# Reading an antibody interface with acyl carrier protein, mutant by mutant

Target, an acyl carrier protein from Pseudomonadota: MEKHQIFSIVTENIKTVLPFLKDHKFNDSDRLVDLGANSVDRVEIVAMTLEDIALHLPLLETSSANNLGELVDFLHAKI

Starting antibody Fv: VH: EVQLLESGGGLVQPGGSLRLSCAASGFIERIPGLNWVRQAPGKGLEWVSSILPAIGLTYYADSVKGRFTISRDNSKNTLYLQMNSLRAEDTAVYYCAGPDSITEKDVWGQGTTVTVSS VL: DIQMTQSPSSLSASVGDRVTITCRSSQRITKRLNWYQQKPGKAPKLLIFVASILESGVPSRFRGSGSETDFTLTISGLQPEDSATYYCQQDFDVPFTFGGGTKVEIK

Predicted complex (target, then binder):
Amino acid sequence: MEKHQIFSIVTENIKTVLPFLKDHKFNDSDRLVDLGANSVDRVEIVAMTLEDIALHLPLLETSSANNLGELVDFLHAKI
Amino acid sequence: EVQLLESGGGLVQPGGSLRLSCAASGFIERIPGLNWVRQAPGKGLEWVSSILPAIGLTYYADSVKGRFTISRDNSKNTLYLQMNSLRAEDTAVYYCAGPDSITEKDVWGQGTTVTVSS
Amino acid sequence: DIQMTQSPSSLSASVGDRVTITCRSSQRITKRLNWYQQKPGKAPKLLIFVASILESGVPSRFRGSGSETDFTLTISGLQPEDSATYYCQQDFDVPFTFGGGTKVEIK
């Protein structure tokens, strides 16, 4: 699975959890907190993404990622 | 802890303009999502506008869209609401608010009053 | 727009009573529902977010519940300082609409 495919999955899940972002053009430097996600939203987005890419790891391991690019890089490295 | 203080309200004629300011006592970046909420005399709360840190993320109530502009100047620790083409129904107390990202508490200003009347 | 219908519009109760306020959305909003308390002449105060999570410093007698379209704020053991107007608000999609409010008075 390529990084751009993981990025697409993450951004579609963001739009599912936060519908007001439906027209936002996402980029690697976006931070979930800057997109209006609270801590509950972040857990939901990451959990949905882990399920979609069939990756079994604790959510807490993703907490070191500071933006979407770092999150995608982390997830890609774990596949 | 960050405190918010609104200013710039006053009496204005219909069709006039005002700019509201919401000054933060600390770094306004601690409150990434900032909102304007208004309350007409004797009425309930109405969401007016929101701004998020990512570029281009501004949102408006239909009743103010095209007339009001929300903006933020981090170097001045200030949120603004530029209000143009004011109408009598814009008469309200205007609050700024948002969650402090460090304390995780919701922060509200005390409000500033806008009166639109001839 | 998502409409938020709050009921009742007002109620009167005694100290120690259990009070229930309901909020219904015109479409599904998951759990993205906030409850605010407002006293006369003051800014609103957030009590509950994500339908059921208490804001820091809010007394445990306040409880939020519900999801999707039907939400409830419950005050168990009403206190004199709980006399206020209560508002629900959805933050699922713009515009982030408020309910019409519920005025709670102490008998």
């Amino acid at each position: 699975m390529e990084k751009h495919q993981i990025f697409s999955i993450v951004t579609e899940n963001i739009k599912t959890v936060l519908p007001f972002l439906k027209d936002h053009k996402f980029n690697d430097s976006d931070r979930l907190v800057d997109l209006g996600a609270n801590s509950v939203d972040r857990v939901e987005i990451v959990a949905m993404t882990l399920e979609d890419i069939a990756l079994h790891l604790p959510l807490l391991e993703t907490s070191s990622a500071n933006n979407l690019g770092e999150l995608v890089d982390f997830l890609h490295a774990k596949i | 802890e960050v405190q918010l203080l609104e200013s710039g309200g006053g009496l204005v004629q219909p069709g006039g303009s005002l700019r509201l300011s919401c000054a933060a006592s600390g770094f306004i970046e601690r409150i990434p999502g900032l909102n304007w909420v208004r309350q007409a005399p004797g009425k309930g709360l109405e969401w007016v506008s929101s701004i998020l840190p990512a570029i281009g993320l501004t949102y408006y109530a239909d009743s103010v869209k095209g007339r009001f502009t929300i903006s933020r100047d981090n170097s001045k620790n200030t949120l603004y609401l530029q209000m143009n083409s004011l109408r009598a129904e814009d008469t309200a107390v205007y609050y700024c608010a948002g969650p402090d990202s460090i304390t995780e508490k919701d922060v509200w200003g005390q409000g500033t009053t806008v009166t639109v009347s001839s | 727009d998502i409409q938020m219908t709050q009921s009742p519009s007002s109620l009167s109760a005694s100290v120690g009573d259990r009070v229930t306020i309901t909020c219904r959305s015109s479409q599904r909003i998951t759990k993205r529902l906030n409850w605010y308390q407002q006293k006369p002449g003051k800014a609103p105060k957030l009590l509950i977010f994500v339908a059921s999570i208490l804001e820091s410093g809010v007394p445990s007698r306040f409880r939020g519940s519900g999801s999707e379209t039907d939400f409830t704020l419950t005050i168990s053991g009403l206190q004199p300082e709980d006399s206020a107007t209560y508002y629900c608000q959805q933050d699922f999609d713009v515009p982030f609409t408020f309910g019409g409010g519920t005025k709670v008075e102490i008998k």

The site combines a loop stretch around Pro19, Phe20 and His24 with a run from Val33 to Arg42 that includes the acidic Asp34 and Asp41. At the start, CDR-L3 and VH Tyr59 gather around Pro19 and Phe20, while CDR-H2 lies against Leu21, His24 and Asp34 through Gly36. VL Val50 touches Val40, and VL Arg32 pairs with Asp41.

Antibody residues are marked VH or VL, and unmarked residues are the target's. Numbering is sequential along each chain. Every structure and outcome here is computed rather than measured. Each mutant is built on, and compared with, the best design so far, which I call the template.

## 1. VH Pro99→Leu

VH Pro99, in CDR-H3, has no consistent contact with the target. Predicted affinity after the replacement: improved.

The leucine only grazes Asn38, but packing appears elsewhere: VH Pro32 on Val33, VH Leu52 on Phe20 and VH Ile55 on His24. The benefit may be indirect, with the loops settling differently once proline's backbone constraint is gone. This mutant becomes the template.

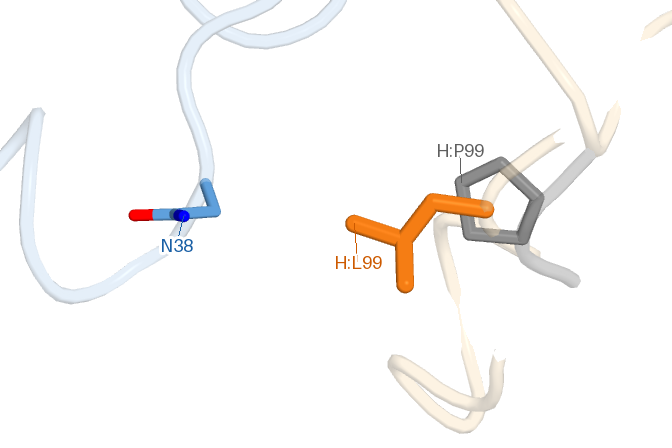
VH Pro99→Leu beside Asn38, with the old side chain in gray, the new one in orange and the target in blue. Throughout, dashed lines are the polar contacts of just the one model drawn; the text counts only contacts that most of the models share.

## 2. VH Ile55→Met

VH Ile55, in CDR-H2, rests against His24 and Leu35. From what the model says, methionine here likely diminishes binding.

It finds no stable partner. VH Leu52 also loses Leu35 and VH Glu104 loses its hydrogen bonds to Ser39, though VH Pro53 picks up Asp34. Isoleucine's compact, branched shape probably fits better than a long, flexible chain. The template stays.

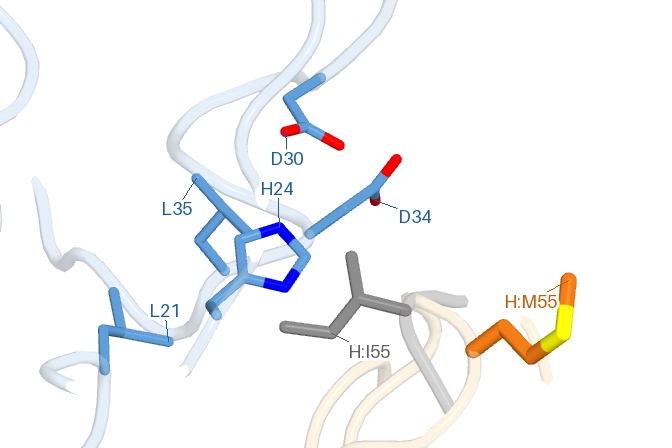
VH Ile55→Met with Leu21, His24, Asp30, Asp34 and Leu35.

## 3. VH Leu99→Tyr, VL Arg32→Pro and VL Phe96→Tyr

VH Leu99 skims Asn38, VL Arg32 in CDR-L1 forms a salt bridge with Asp41, and VL Phe96 in CDR-L3 packs against Phe20. Summary of the prediction: a large setback.

VH Tyr99 still only skims Asn38. VL Pro32 offers no charge and makes no lasting contact, VL Tyr96 hardly reaches Phe20, and VH Glu104 loses its bond to the Ser39 backbone. Either VL replacement could be costly, but this mutant cannot separate them. Nothing is kept.

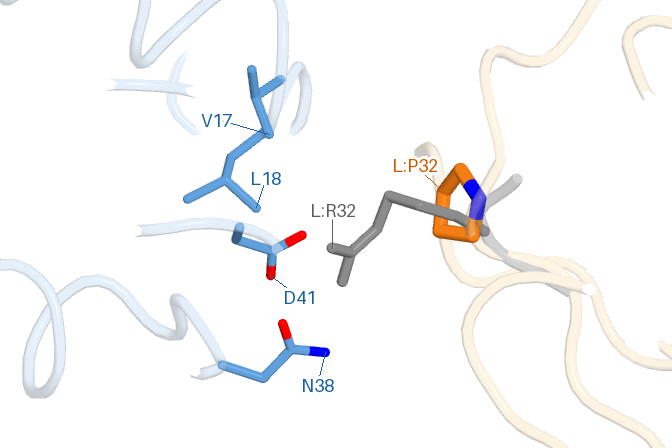
VL Arg32→Pro with Val17, Leu18, Asn38 and Asp41.

## 4. VL Phe96→Leu

This time the ring of VL Phe96, which lies on Phe20, is replaced alone. Modelled affinity: sharply reduced.

Leucine does not hold the Phe20 contact, and CDR-H2 rearranges its packing, trading some partners for others. Hydrophobicity alone seems insufficient here, and the reach and flat face of phenylalanine probably matter. VL Phe96 stays.

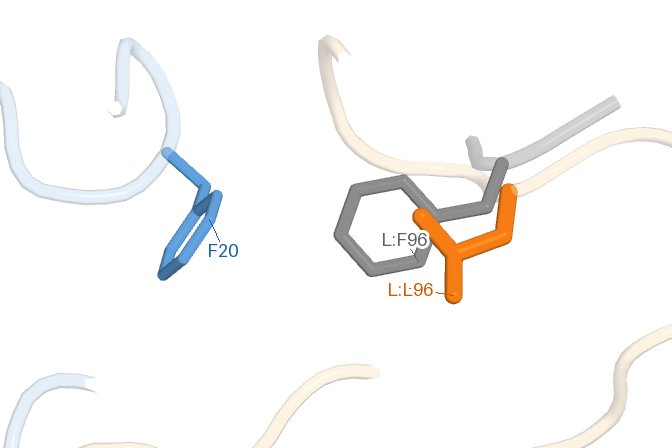
VL Phe96→Leu next to Phe20.

## 5. VL Arg32→Leu

VL Arg32 supplies the positive charge opposite Asp41. Going by the model, leucine likely diminishes binding a great deal.

The mutant has no reliable predicted pose, so its contacts cannot be read. Losing the salt bridge is the natural explanation, since leucine has nothing to offer a carboxylate, but that remains an inference. The template is unchanged.

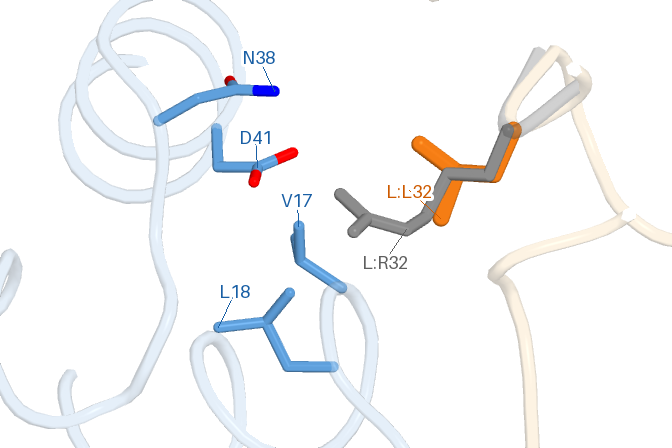
VL Arg32→Leu laid onto the template's pose, with Val17, Leu18, Asn38 and Asp41.

## 6. VH Gly33→Phe

VH Gly33, in CDR-H1, has no side chain and no regular contact. Computed summary for phenylalanine: an improvement.

The new ring packs against Phe20 and Gly36. It probably fills space that glycine left empty, burying more of the target's aromatic side chain. VH Phe33 joins the template.

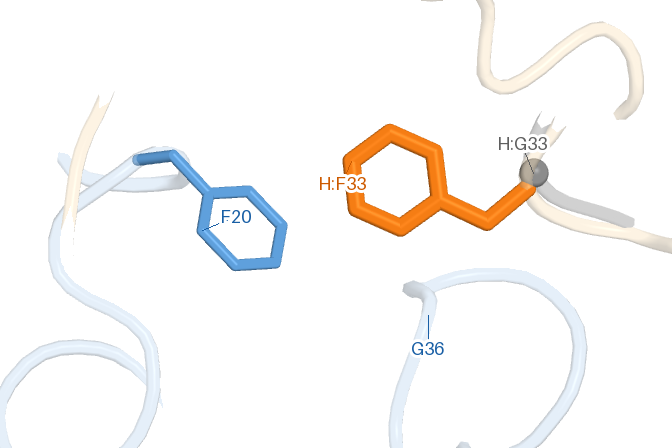
VH Gly33→Phe with Phe20 and Gly36.

## 7. VH Ala54→Ile, VH Ile55→Val and VH Glu104→Asn

VH Ala54 touches Asp34, VH Ile55 covers His24 and Leu35, and VH Glu104 in CDR-H3 hydrogen-bonds to the side chain and backbone of Ser39. Expected affinity after all three: greatly reduced.

The pose shifts. VH Ile54 now meets Glu44 and Met48, with a backbone hydrogen bond to Glu44, while VH Val55 lands on Ala47 and VH Asn104 holds nothing. Packing on Val33, Gly36 and Phe20 is lost as well. The new contacts apparently do not make up for the old ones, and none of these replacements is retained.

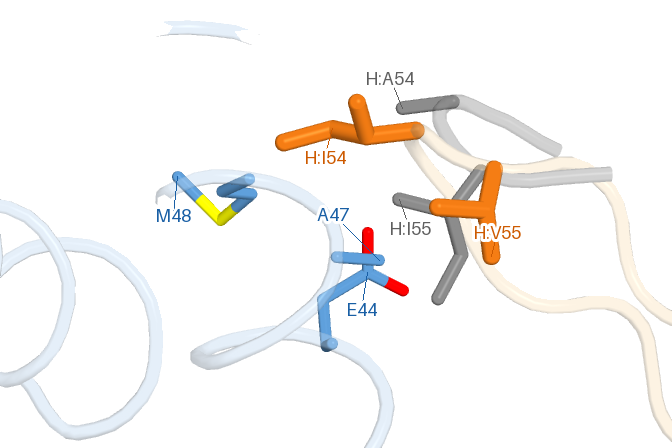
VH Ile55→Val and VH Ala54→Ile with Glu44, Ala47 and Met48, the old binder laid onto the new pose.

## 8. VH Phe33→Trp, VH Ala54→Pro and VH Leu57→Val

VH Phe33 spans Phe20 and Gly36, VH Ala54 sits on Asp34, and VH Leu57 in CDR-H2 leans on His24. The model suggests that this combination weakens binding severely.

VH Trp33 keeps Phe20 but not Gly36, VH Pro54 stays on Asp34, and the shorter VH Val57 loses His24. VH Leu52 also comes off Phe20. The bigger ring may crowd its neighbors, or proline may distort the loop, but neither is tested alone. The template stands.

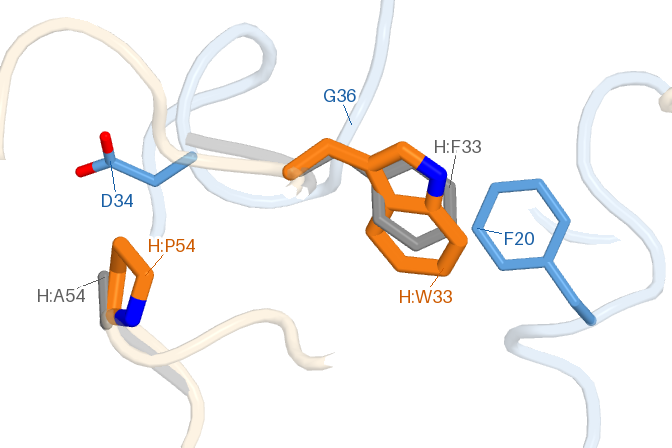
VH Phe33→Trp and VH Ala54→Pro with Phe20, Asp34 and Gly36.

## 9. VH Leu52→Ser

VH Leu52, in CDR-H2, bridges the hydrophobic side chains of Phe20 and Leu35. Predicted summary for serine: a major setback.

Serine makes no dependable contact, and the pose moves. A small polar group presumably leaves a gap where leucine helps seat the antibody. VH Leu52 remains.

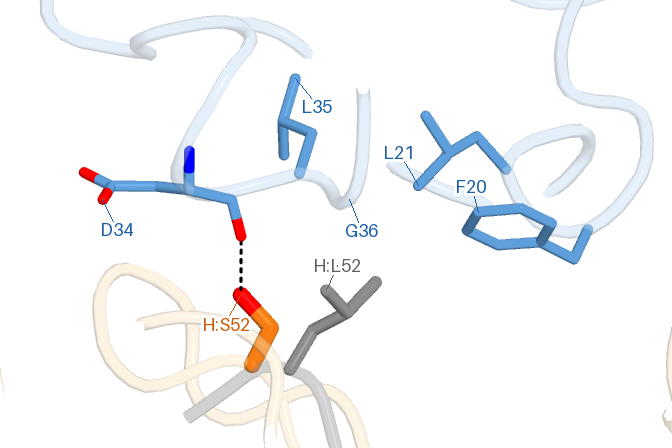
VH Leu52→Ser with Phe20, Leu21, Asp34, Leu35 and Gly36.

## 10. VH Ile55→Thr, VL Val50→Trp and VL Phe96→Ala

VH Ile55 contacts His24 and Leu35, VL Val50 in CDR-L2 contacts Val40, and VL Phe96 contacts Phe20. Computed affinity with these replacements: much reduced.

VH Thr55 keeps only His24, VL Trp50 still meets Val40, and VL Ala96 loses Phe20. Several VH contacts change too. Mutant 4 makes the missing VL ring a strong suspect, although the other replacements may contribute. None goes forward.

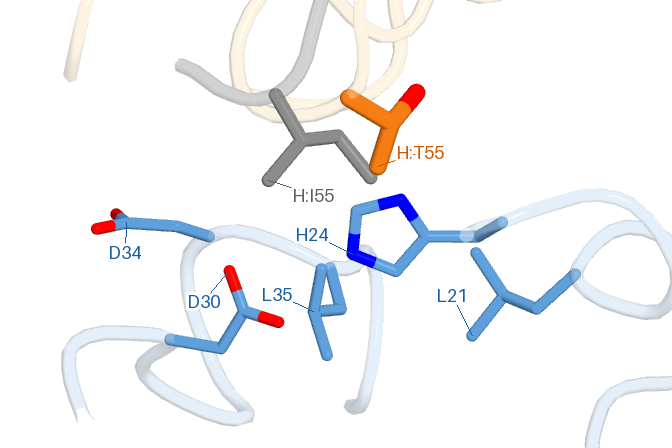
VH Ile55→Thr with Leu21, His24, Asp30, Asp34 and Leu35.

## 11. VH Ile102→Pro

VH Ile102, in CDR-H3, makes no persistent contact. From what the model says, proline likely has little or no effect on binding.

It does not engage the target either. VH Glu104 gains packing on Ser39, while VH Phe33 lets go of Gly36. The position seems tolerant because it lies off the interface. The template keeps isoleucine.

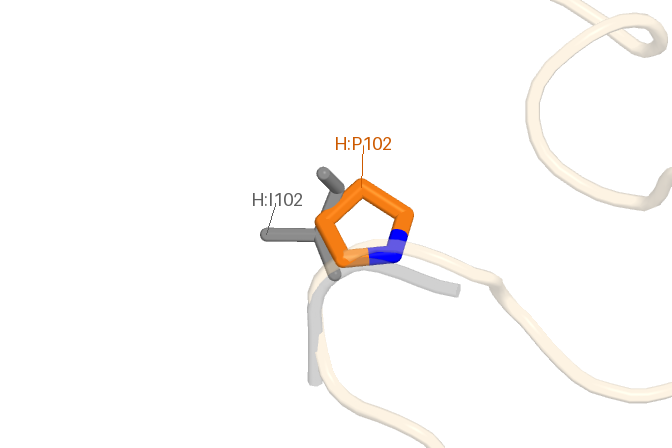
VH Ile102→Pro, with no target residue near enough to draw.

## 12. VL Phe92→Trp

VL Phe92, in CDR-L3, packs against Pro19, a common pairing of an aromatic face with a proline ring. Summary for tryptophan, as modelled: a setback.

Tryptophan packs on Pro19 too, so the contacts do not explain the drop. Its extra bulk brings no new partner, and VL Phe92 is retained.

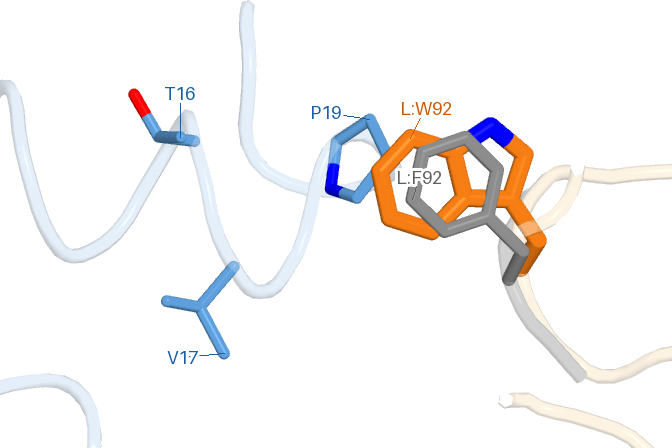
VL Phe92→Trp with Thr16, Val17 and Pro19.

## 13. VH Leu99→Ile, VL Arg32→Leu and VL Asp93→Glu

VH Leu99 brushes Asn38 and VL Arg32 pairs with Asp41. VL Asp93, in CDR-L3, touches Pro19 and hydrogen-bonds to the Phe20 backbone. Predicted affinity: strongly reduced.

VL Leu32 packs on Pro19 but cannot form the salt bridge, and neither VH Ile99 nor VL Glu93 holds a contact. VH Tyr59 loses its packing on Phe20, VH Phe33 leaves Gly36, and Val40 passes from VL Val50 to VL Ile53. Given mutant 5, VL Leu32 could account for much of the loss. The template stays.

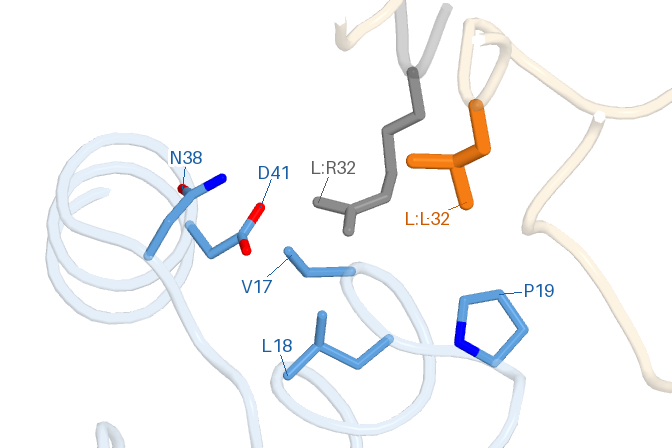
VL Arg32→Leu with Val17, Leu18, Pro19, Asn38 and Asp41.

## 14. VH Leu52→Asp

VH Leu52 lies against Phe20 and Leu35 in the template. According to the model, aspartate likely diminishes binding drastically.

The antibody adopts a different pose, with VH Asp52 near the similarly charged Glu44. As with serine, the hydrophobic bridge is gone, and burying a carboxylate in its place would probably be costly. The replacement is dropped.

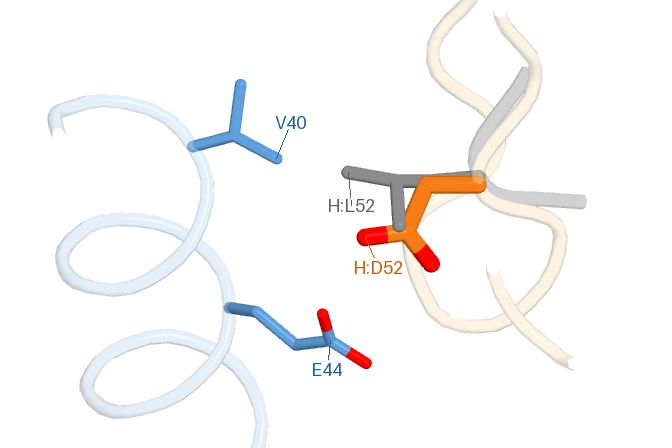
VH Leu52→Asp with Val40 and Glu44, the old binder laid onto the new pose.

## 15. VH Leu34→Thr, VH Ala54→Lys and VL Arg32→Lys

VH Leu34, in CDR-H1, has no steady partner. VH Ala54 touches Asp34, and VL Arg32 forms the salt bridge to Asp41. Summary of the prediction: a large improvement.

VL Lys32 preserves that salt bridge, packs on Val17 and hydrogen-bonds to its backbone. VH Lys54 packs on Asp34 without a salt bridge, though a positive charge plausibly suits this acidic area. VH Thr34 makes no contact, and VH Phe33 loses Gly36. VL Lys32 shows the clearest new interactions, but the credit belongs to the set, and all three enter the template.

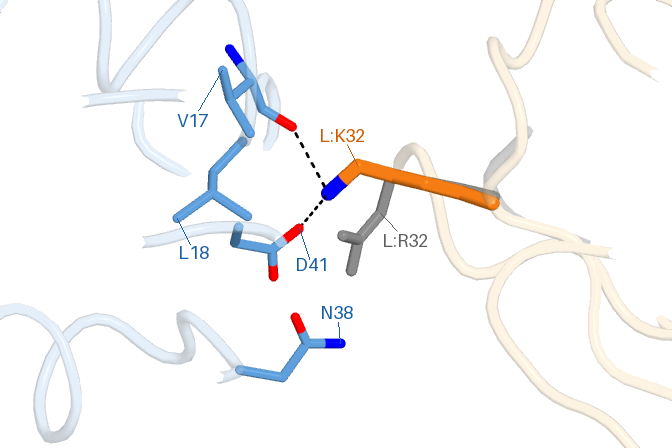
VL Arg32→Lys with Val17, Leu18, Asn38 and Asp41.

## 16. VH Ser101→Asp

VH Ser101, in CDR-H3, makes only glancing contact with Val33. Expected affinity with aspartate: essentially unchanged.

VH Asp101 packs on Val33 and forms a salt bridge with Arg42, and VH Leu57 touches His24. The cost of stripping water from the charges may cancel what they gain by pairing. Serine stays.

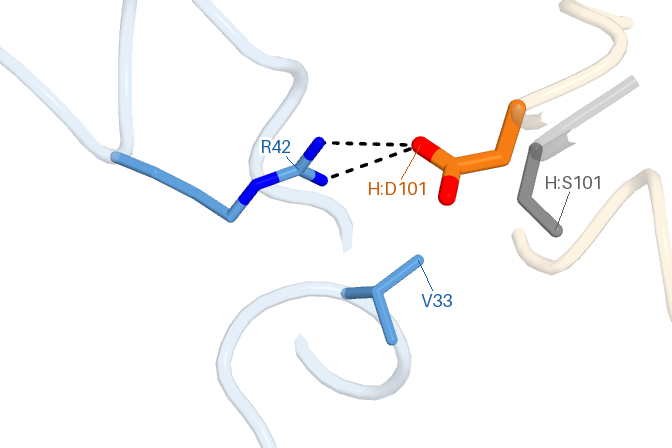
VH Ser101→Asp with Val33 and Arg42.

## 17. VH Lys54→Tyr

VH Lys54 lies along Asp34. On the model's evidence, tyrosine likely weakens binding substantially.

Tyrosine also packs on Asp34, and VH Leu57 gains His24. However, VH Pro32 leaves Val33, VH Leu52 leaves Phe20, and VL Lys32 loses its hydrogen bond to Val17. VH Arg30 also comes close to the positively charged Arg31. A bulky, uncharged ring may tilt the interface where flexible lysine adapts. VH Lys54 is kept.

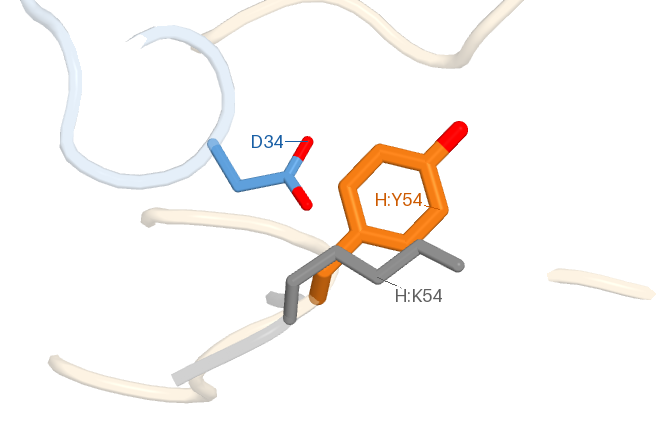
VH Lys54→Tyr next to Asp34.

## 18. VH Leu52→Pro

VH Leu52 still links Phe20 and Leu35. Computed summary for proline: a large setback.

Proline only brushes Asp34 and Gly36. VH Ile55 loses His24 and Leu35, and VH Glu104 loses a hydrogen bond to Ser39. Gains elsewhere, including a salt bridge from VH Lys54 to Asp30, do not compensate. Serine, aspartate and proline all seem to lack the nonpolar reach this position needs, so leucine stays.

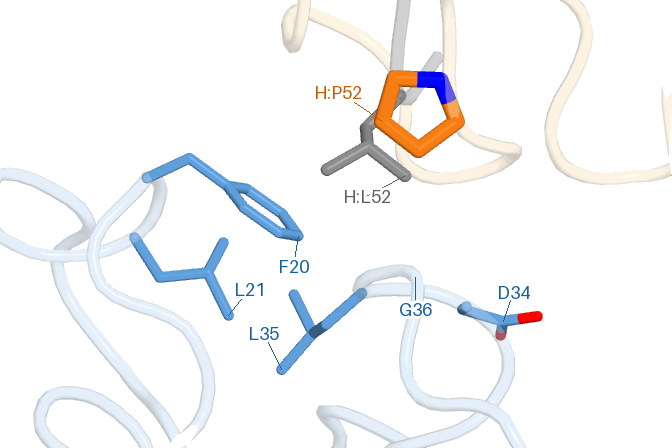
VH Leu52→Pro with Phe20, Leu21, Asp34, Leu35 and Gly36.

## The final design

Mutant 15 is the best overall, with a confidently modelled interface and far better predicted binding than the start. It carries VH Gly33→Phe, VH Leu34→Thr, VH Ala54→Lys, VH Pro99→Leu and VL Arg32→Lys.

Final Fv: VH: EVQLLESGGGLVQPGGSLRLSCAASGFIERIPFTNWVRQAPGKGLEWVSSILPKIGLTYYADSVKGRFTISRDNSKNTLYLQMNSLRAEDTAVYYCAGLDSITEKDVWGQGTTVTVSS VL: DIQMTQSPSSLSASVGDRVTITCRSSQRITKKLNWYQQKPGKAPKLLIFVASILESGVPSRFRGSGSETDFTLTISGLQPEDSATYYCQQDFDVPFTFGGGTKVEIK

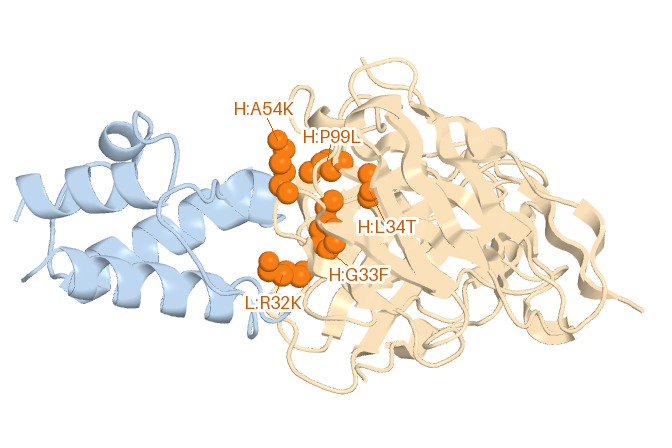
The final complex, with the target in pale blue, the binder in pale orange and side chains that differ from the start as orange spheres.

## What this target wants

The predictions favor enclosing Phe20 in hydrophobic side chains. VH Phe33, VH Leu52 and VL Phe96 each have support from single replacements, and VH Tyr59 and VL Val94 complete the cluster. Next door, phenylalanine is preferred to tryptophan at VL 92 over Pro19, and isoleucine to methionine at VH 55 against His24 and Leu35.

Around that core, they favor a positive charge at VL 32 facing Asp41, and lysine over tyrosine at VH 54 beside Asp34. The best design also has VH Glu104 on Ser39 and Arg42, and VL Asp93 on the Phe20 backbone, though neither is tested alone. Leucine does better than proline at VH 99, probably indirectly.

The modelled results argue against shortening or charging VH Leu52, removing the ring at VL 96, or neutralizing VL 32. They also warn against assuming that a larger ring or an extra salt bridge will help, especially if it disturbs the packing around Phe20 and Leu35.